Mutating a helical minibinder against ZurA

The target was ZurA, the ATP-binding protein of a zinc ABC transporter from Bacillota: MSDIIVDIKNLNFSYDNNQVLKNINLKIYKGDYIGIIGSNGSAKSTLLKLMLGLLKPDSGEIKIFNKSINNFNSWHNIGYLSQQVRSFNSKFPATVEEVIGANLHSQMGFLKFLNKKHKKKIYEVLKIVDMEEYKDRLIGSLSGGQQQRVFIARLLISNPKIIFMDEPLVGVDIKSQGSFYRLMEKLNKEMGITLVMVTHDVGEISEKANKVACLNDGQIYFYDAKNFAKSKYLREIIENDMNKLGNYK

The starting binder had 71 residues: MSSEEFFELVEDVVDEMLEEFPGIRPNDVNFVRFFRLSEAFIRRKYPPEEITESEIDSAVIQALFEYMNLD

Here is the predicted structure of the unmutated complex.
């Protein structure tokens, strides 16, 4: 109860006159690894925006870290990983250390150089993602999967307590997907970071998450991840998603 | 065009939108307009065939949170 990070009660939301979310109730606890799944058009991204305070609900209440989202100001506790994989061309003139350090420059003013304390922090986050040997490499010389690990390290600089991920594996090859899930398991189980992953990849999330929330027709249903694998609802979602998977190959 | 060019455009658009919506706060009704206008600006270079609305919104959210996490 005291370990609730996100608490949504009776949430309703509409775009203009089209109700998209209908009486949503959702609790996310410290240390959860929750998958939010549903078909395309099931309003997964809308629910994400509401949880992040980037849309105002029609009615209901959202609390983050026991504060109404209207009064929330601890954004450094929240990480966000976008759907689009960010990539650099081979000639981009920045090292791995410099890409991560740009985040710290914004905090200290544009022209400040990295000090020993900042460089130590950068090394620590690179070690978490197994990229410490690459700090002096040009970012554009790395594979797409390696570049993604660098961006995860950059996200970790602020020591987030919860990370929201919006379809983070779209466009990611199968080998890099496995590596990504192993890193997420490390962040969750070893570092205690709460993970919220919006995805249509039902198979993998049911094996990795401890909870699965299914969003269908504006309503949300919860399953323990083990029970979800046996659920008739899982089979229905898999069939629907398989009929639409041509867009992901 | 590299995806870094896309994200640079998104960052520029978000910076402009934050100036257009000064004092925007969590649960602000203006976020609907914020995202709609951001998409409209980005669409001038990236038509629907190249990038979905979901991908644009996700990138806008990432840029916005990188801004807020530094302040």
């Amino acid at each position: 109860m005291s370990d609730i990070i996100v608490d949504i009660k009776n949430l309703n939301f509409s775009y203009d006159n089209n109700q998209v979310l209908k009486n949503i109730n959702l609790k996310i606890y410290k240390g959860d690894y929750i998958g939010i799944i549903g078909s395309n058009g099931s309003a997964k991204s809308t629910l994400l925006k509401l949880m992040l305070g980037l849309l105002k609900p029609d009615s209901g209440e959202i609390k983050i870290f026991n504060k109404s989202i209207n009064n929330f100001n601890s954004w450094h506790n929240i990480g966000y990983l976008s759907q689009q994989v960010r990539s650099f061309n081979s000639k981009f003139p920045a090292t791995v250390e410099e890409v991560i350090g740009a985040n710290l420059h914004s905090q200290m003013g544009f022209l400040k150089f990295l000090n020993k304390k900042h460089k130590k922090k950068i090394y620590e986050v690179l070690k978490i993602v197994d990229m410490e040997e690459y700090k002096d490499r040009l970012i554009g010389s790395l594979s797409g999967g390696q570049q993604q690990r660098v961006f995860i390290a950059r996200l970790l600089i602020s020591n987030p307590k919860i990370i929201f991920m919006d379809e983070p594996l779209v466009g990611v090859d199968i080998k890099s997907q496995g590596s990504f899930y192993r890193l997420m398991e490390k962040l969750n189980k070893e570092m205690g970071i709460t993970l919220v992953m919006v995805t249509h990849d039902v198979g993998e999330i049911s094996e990795k998450a401890n909870k699965v929330a299914c969003l269908n027709d504006g309503q949300i249903y919860f399953y323990d991840a083990k029970n979800f694998a046996k659920s008739k609802y899982l089979r229905e979602i898999i069939e629907n998603d398989m009929n639409k998977l041509g867009n992901y190959k | 065009m590299s995806s870094e060019e896309f994200f640079e455009l998104v960052e520029d658009v978000v910076d402009e939108m934050l100036e257009e919506f000064p004092g925007i706060r969590p649960n602000d009704v203006n976020f609907v307009r914020f995202f709609r206008l951001s998409e409209a600006f980005i669409r001038r270079k990236y038509p629907p065939e190249e990038i979905t609305e979901s991908e644009i919104d996700s990138a806008v959210i990432q840029a916005l949170f990188e801004y807020m996490n530094l302040d």

The site on ZurA combined a largely hydrophobic patch (Leu52, Leu54, Trp75, Ile78 and Tyr80), the charged residues Lys49, Arg154 and Asp166, and a loop running through Gln83 to Phe88. The binder's second and third helices covered the patch, and its first helix met the loop. All structures and binding effects here were computed, and experiments would be needed to confirm them. Each mutant was made from the working design, the best so far, and compared with it. Mutated residues belong to the binder, and their named partners to the target.

F31N replaced a phenylalanine in the second helix that lay against Leu54. The mutant ranked higher and became the working design. Asn31 hydrogen-bonded to the backbone of Leu52 and touched Gly53, suggesting that this exposed stretch of main chain suited a small polar partner. The binder also shifted: its Ser3 engaged the target loop more fully, while its Phe7 and Glu11 left Arg86. The gain may therefore have come partly from the new pose.

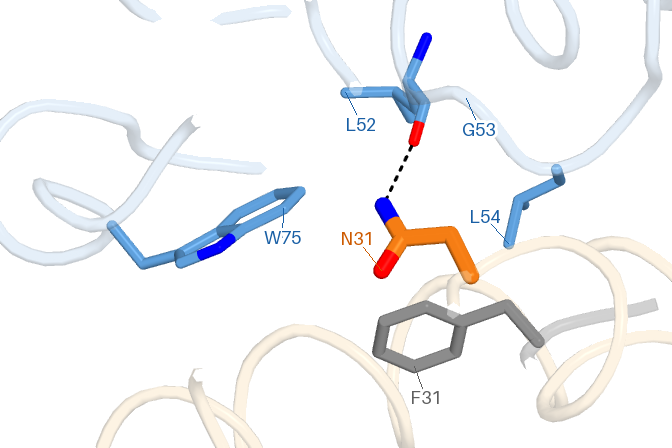
F31N near target Leu52, Gly53 and Leu54, with the old binder laid onto the new pose (old side chain gray, new one orange, target residues blue). Each close-up shows one of several predicted models, with close polar atoms joined by dashes; the discussion ignores those that don't recur across predictions.

N69F changed a third-helix asparagine that only grazed Trp75 and His76. Computed binding went down sharply, and Asn69 stayed. The mutant could not be placed on the target with confidence, so there were no reliable contacts to explain the loss.

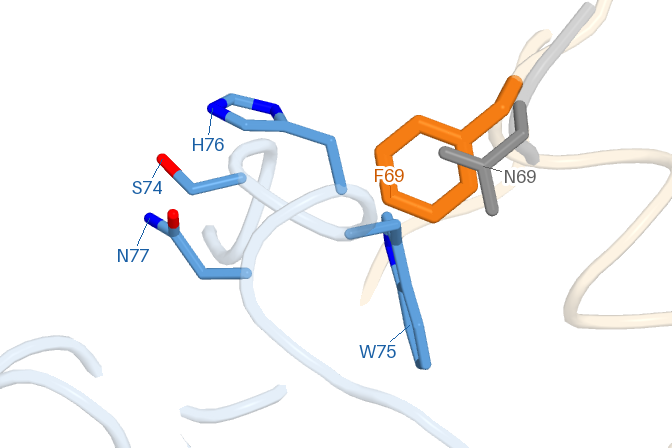
N69F near target Trp75 and His76, with the mutant laid onto the earlier design's pose.

N31Y exchanged the asparagine bonded to the Leu52 backbone for tyrosine. It scored far below the working design. Tyr31 rested on Leu54, as phenylalanine had, and the binder moved, regaining the salt bridge from its Glu11 to Arg86 but loosening the hold of its Ser3. Both aromatic residues thus appeared to support a less favorable pose than asparagine did.

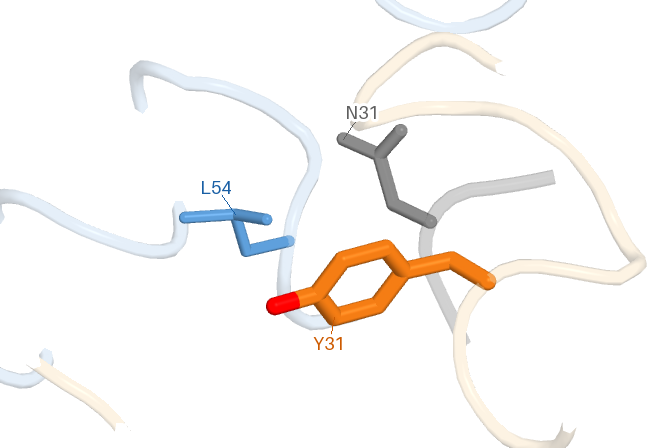
N31Y beside target Leu54, with the old binder laid onto the new pose.

M68K altered a methionine near the end of the third helix that leaned on Trp75. The calculation favored the mutation, and it was carried forward. Lys68 still lay against Trp75, and binder Asn31 gained contact with Leu54. Lysine can cover an indole ring with its methylene groups while keeping its charge in water, which may have suited this edge of the patch.

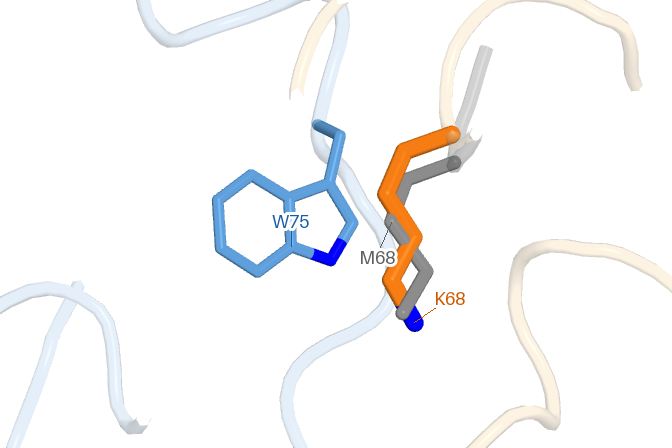
M68K beside target Trp75.

F35V shortened a second-helix residue that spanned Lys49, Leu54 and Leu55. This mutant ranked much lower. Val35 reached only Leu54, and binder Asn31 and Ser3 both lost hydrogen bonds to the target. Valine was probably too small to cover the surface that the ring had buried.

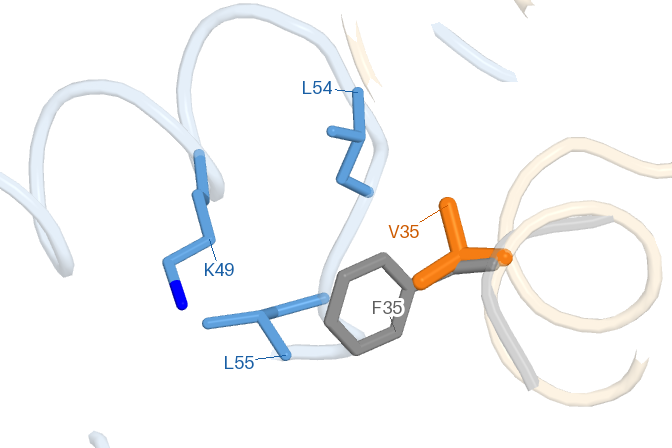
F35V with target Lys49, Leu54 and Leu55.

I61L swapped a third-helix isoleucine, nestled against Leu48 and Tyr80, for its isomer. Computed binding went down. Leu61 kept Tyr80 but traded Leu48 for Leu54, and binder Gln62 lost its contact with Tyr80. Since the two side chains are equal in size, shape was the likely cause.

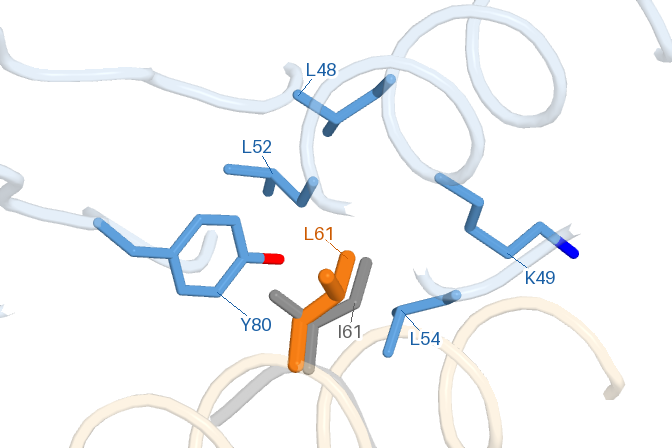
I61L among target Leu48, Leu54 and Tyr80.

E11D/D57E changed the lengths of two acidic residues. Glu11 had come to lie along Leu104, His105 and Ser106, while Asp57 formed a salt bridge with Lys49. The pair was disfavored by the calculation. Asp11 gave up its packing for a hydrogen bond to the His105 backbone. Glu57 kept the salt bridge but brought its negative charge near Asp166, and binder Ser3 lost hydrogen bonds. Repulsion was a plausible cost, although either mutation could have been responsible.

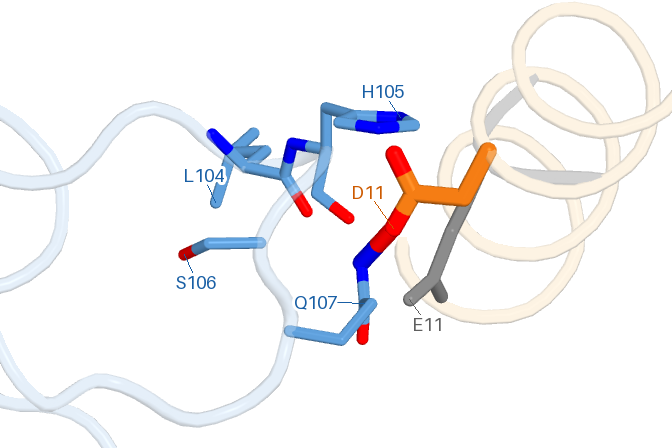
E11D near target Leu104, His105 and Ser106.

S3N/D57E combined that same lengthening of the partner of Lys49 with a change to Ser3, which hydrogen-bonded to Gln84, Arg86 and Ser87. The mutant scored well below the working design. Of those bonds, Asn3 kept only the one to the Arg86 backbone, and Glu57 again approached Asp166. Serine's short hydroxyl side chain probably fitted the loop better, but the two effects could not be separated.

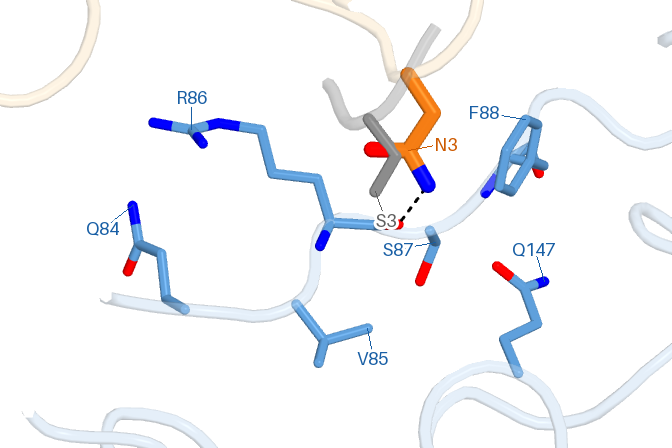
S3N against the target loop from Gln84 to Phe88.

F35Y/L64F modified the ring lying across Lys49, Leu54 and Leu55, together with a leucine touching Leu54 and Trp75. Computed binding went up, and both mutations entered the working design. Tyr35 preserved the ring's contacts and added a hydrogen bond to Lys49, while Phe64 offered a broader surface to the same partners as leucine. Either the added bond or fuller packing could have helped, as neither mutation was tested alone.

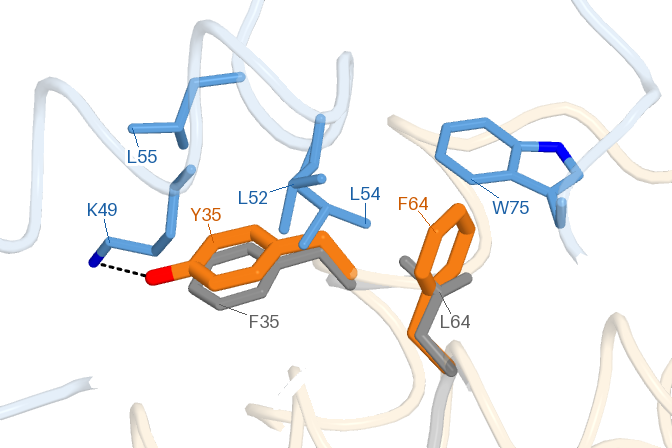
F35Y/L64F with target Lys49, Leu54, Leu55 and Trp75.

V32T put a hydroxyl in place of a methyl on a residue touching Leu55 and Lys56. The mutant ranked about level with the working design, which kept valine. Thr32 held Leu55 but not Lys56, suggesting that the latter contact contributed little.

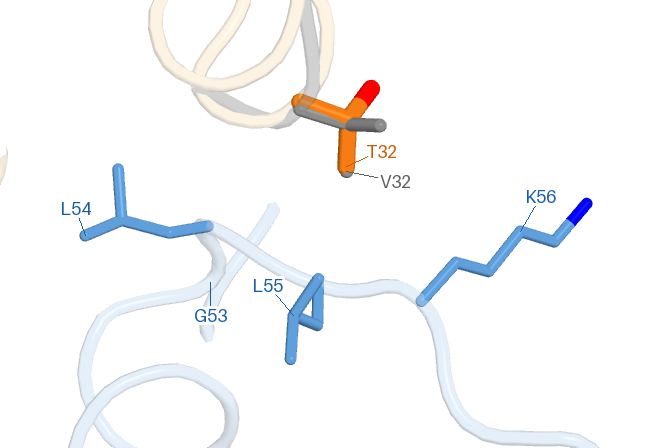
V32T near target Leu55 and Lys56.

S58N enlarged a third-helix serine that hydrogen-bonded to Gln84. Computed binding was essentially unchanged, and the serine remained. Asn58 kept that bond and added one to Tyr80. A polar group must shed water to form such a bond, which may explain the lack of a net gain.

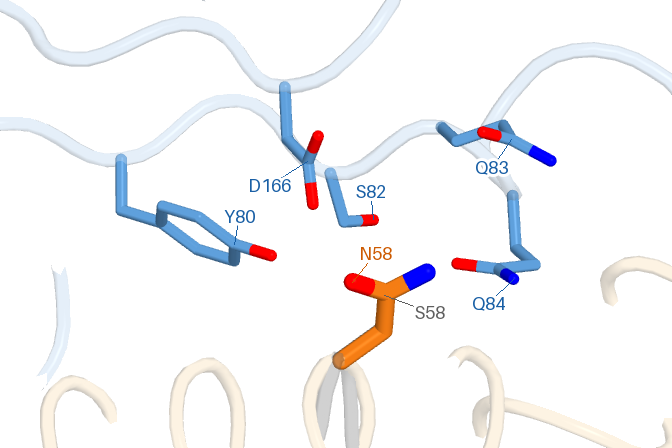
S58N near target Tyr80 and Gln84.

V14T/F65L changed a valine with no consistent partner and a phenylalanine set among Leu52, Trp75, Ile78 and Tyr80. The pair scored about the same and was not adopted. Thr14 made no lasting contact either. Leu65 lost only Leu52, which binder Ile61 picked up, so a neighbor may have compensated for the smaller side chain.

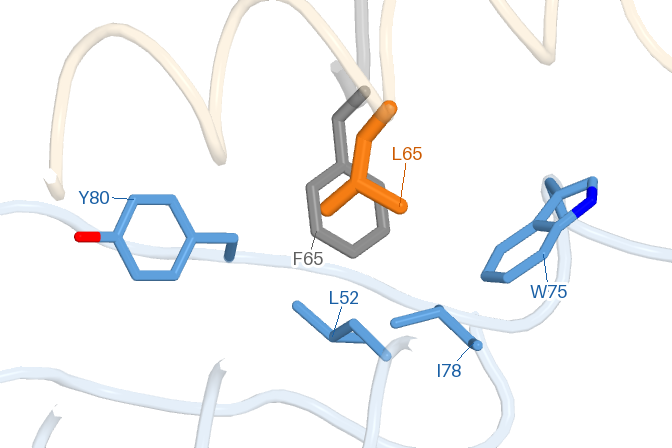
F65L among target Leu52, Trp75, Ile78 and Tyr80.

V14I/Q62D enlarged the same unengaged valine and replaced a glutamine resting on Tyr80. This combination ranked lower. Ile14 reached His105, and Asp62 kept Tyr80 while bonding to Ser82, but binder Ser3 lost a main-chain bond to Ser87. Partly burying a carboxylate may have been costly, though the contacts did not single out either mutation.

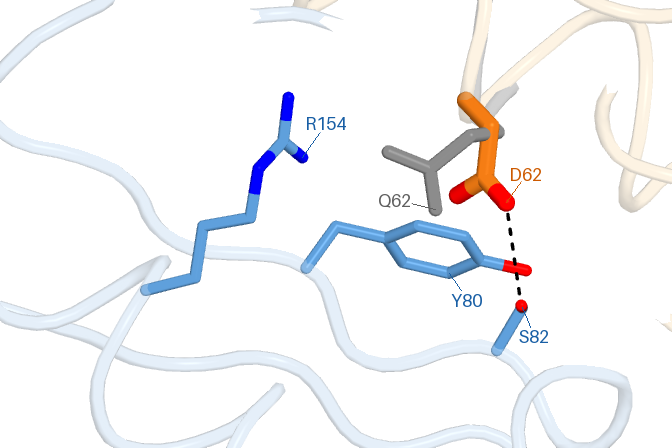
Q62D near target Tyr80 and Ser82.

I61M placed a flexible, unbranched chain where isoleucine now touched Leu48, Lys49 and Tyr80. The calculation disfavored it. Met61 exchanged Lys49 for Leu54, and binder Gln62 again came off Tyr80. Leucine and methionine had both moved toward Leu54 and disturbed the same neighbor, which suggested that isoleucine's branched shape fitted this pocket best.

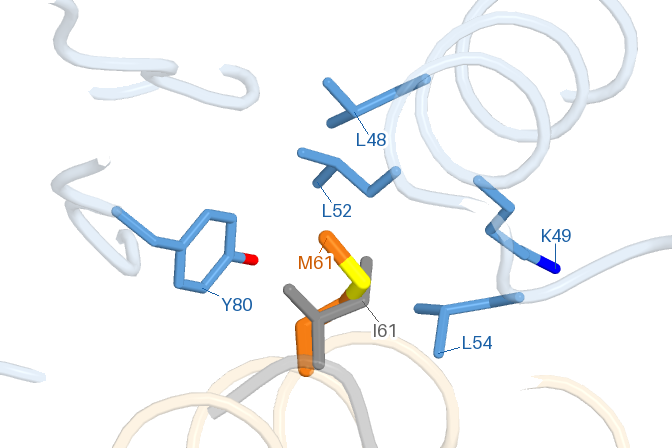
I61M among target Leu48, Lys49, Leu54 and Tyr80.

D57Y substituted a neutral ring for the aspartate paired with Lys49. Computed binding fell steeply. Tyr57 hydrogen-bonded to Ser45 and Asp166 and lay against Lys49 and Leu54, but the salt bridge was gone, as was the contact of binder Gln62 with Tyr80. The new bonds apparently could not make up for the lost charge pair and the added bulk.

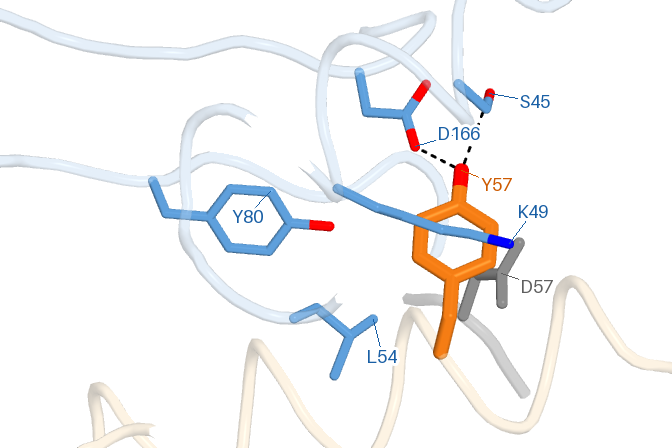
D57Y with target Ser45, Lys49, Leu54 and Asp166.

N27D/D57Y made the same substitution opposite Lys49 and also changed a loop asparagine bonded to the backbone of Asn73. It scored below the working design. Asp27, lacking an amide donor, touched Asn73 without that bond, and Tyr57 again bonded to Asp166 with no salt bridge. The drop was milder than for D57Y alone, for reasons the contacts left unclear.

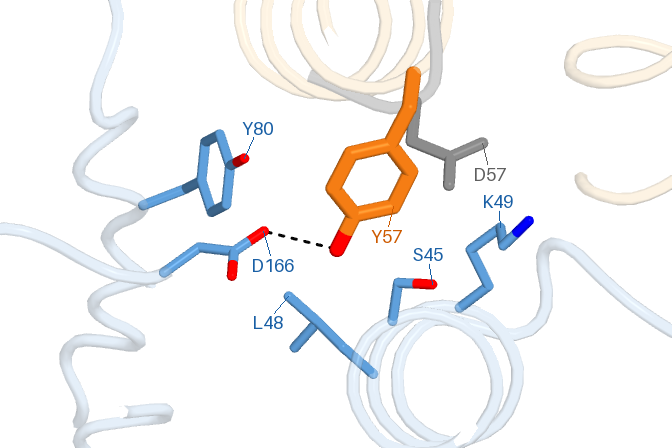
D57Y of the double mutant, with target Ser45, Lys49 and Asp166.

The best design was F31N/F35Y/L64F/M68K, which ranked far above the starting binder and had a confidently predicted interface: MSSEEFFELVEDVVDEMLEEFPGIRPNDVNNVRFYRLSEAFIRRKYPPEEITESEIDSAVIQAFFEYKNLD

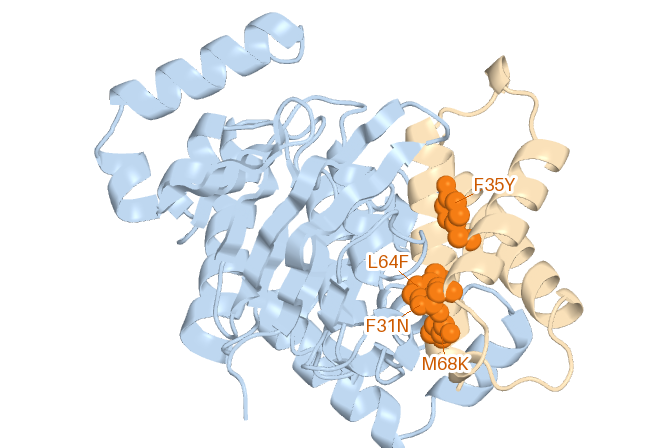
The final complex, with the target pale blue, the binder pale orange and the side chains that differ from the start as orange spheres.

The predictions favored a closely fitted hydrophobic center on this target. Binder position 61 preferred isoleucine against Leu48 and Tyr80, and position 35 an aromatic ring across Lys49, Leu54 and Leu55. Tyr35 with Phe64 was the best combination tried over Leu54 and Trp75. Position 65 filled the space between Trp75 and Tyr80 and appeared to accept either phenylalanine or leucine.

Around that center, the calculation favored asparagine at binder position 31 for the Leu52 backbone, lysine at 68 beside Trp75, and aspartate at 57 to pair with Lys49 while staying clear of Asp166. Ser3 appeared to anchor the first helix to the target loop, although it was never mutated alone. Positions 32 and 58 tolerated modest polar changes. The predictions argued against aromatic rings at 31, 57 and 69, a small side chain at 35, and even conservative reshaping at 61.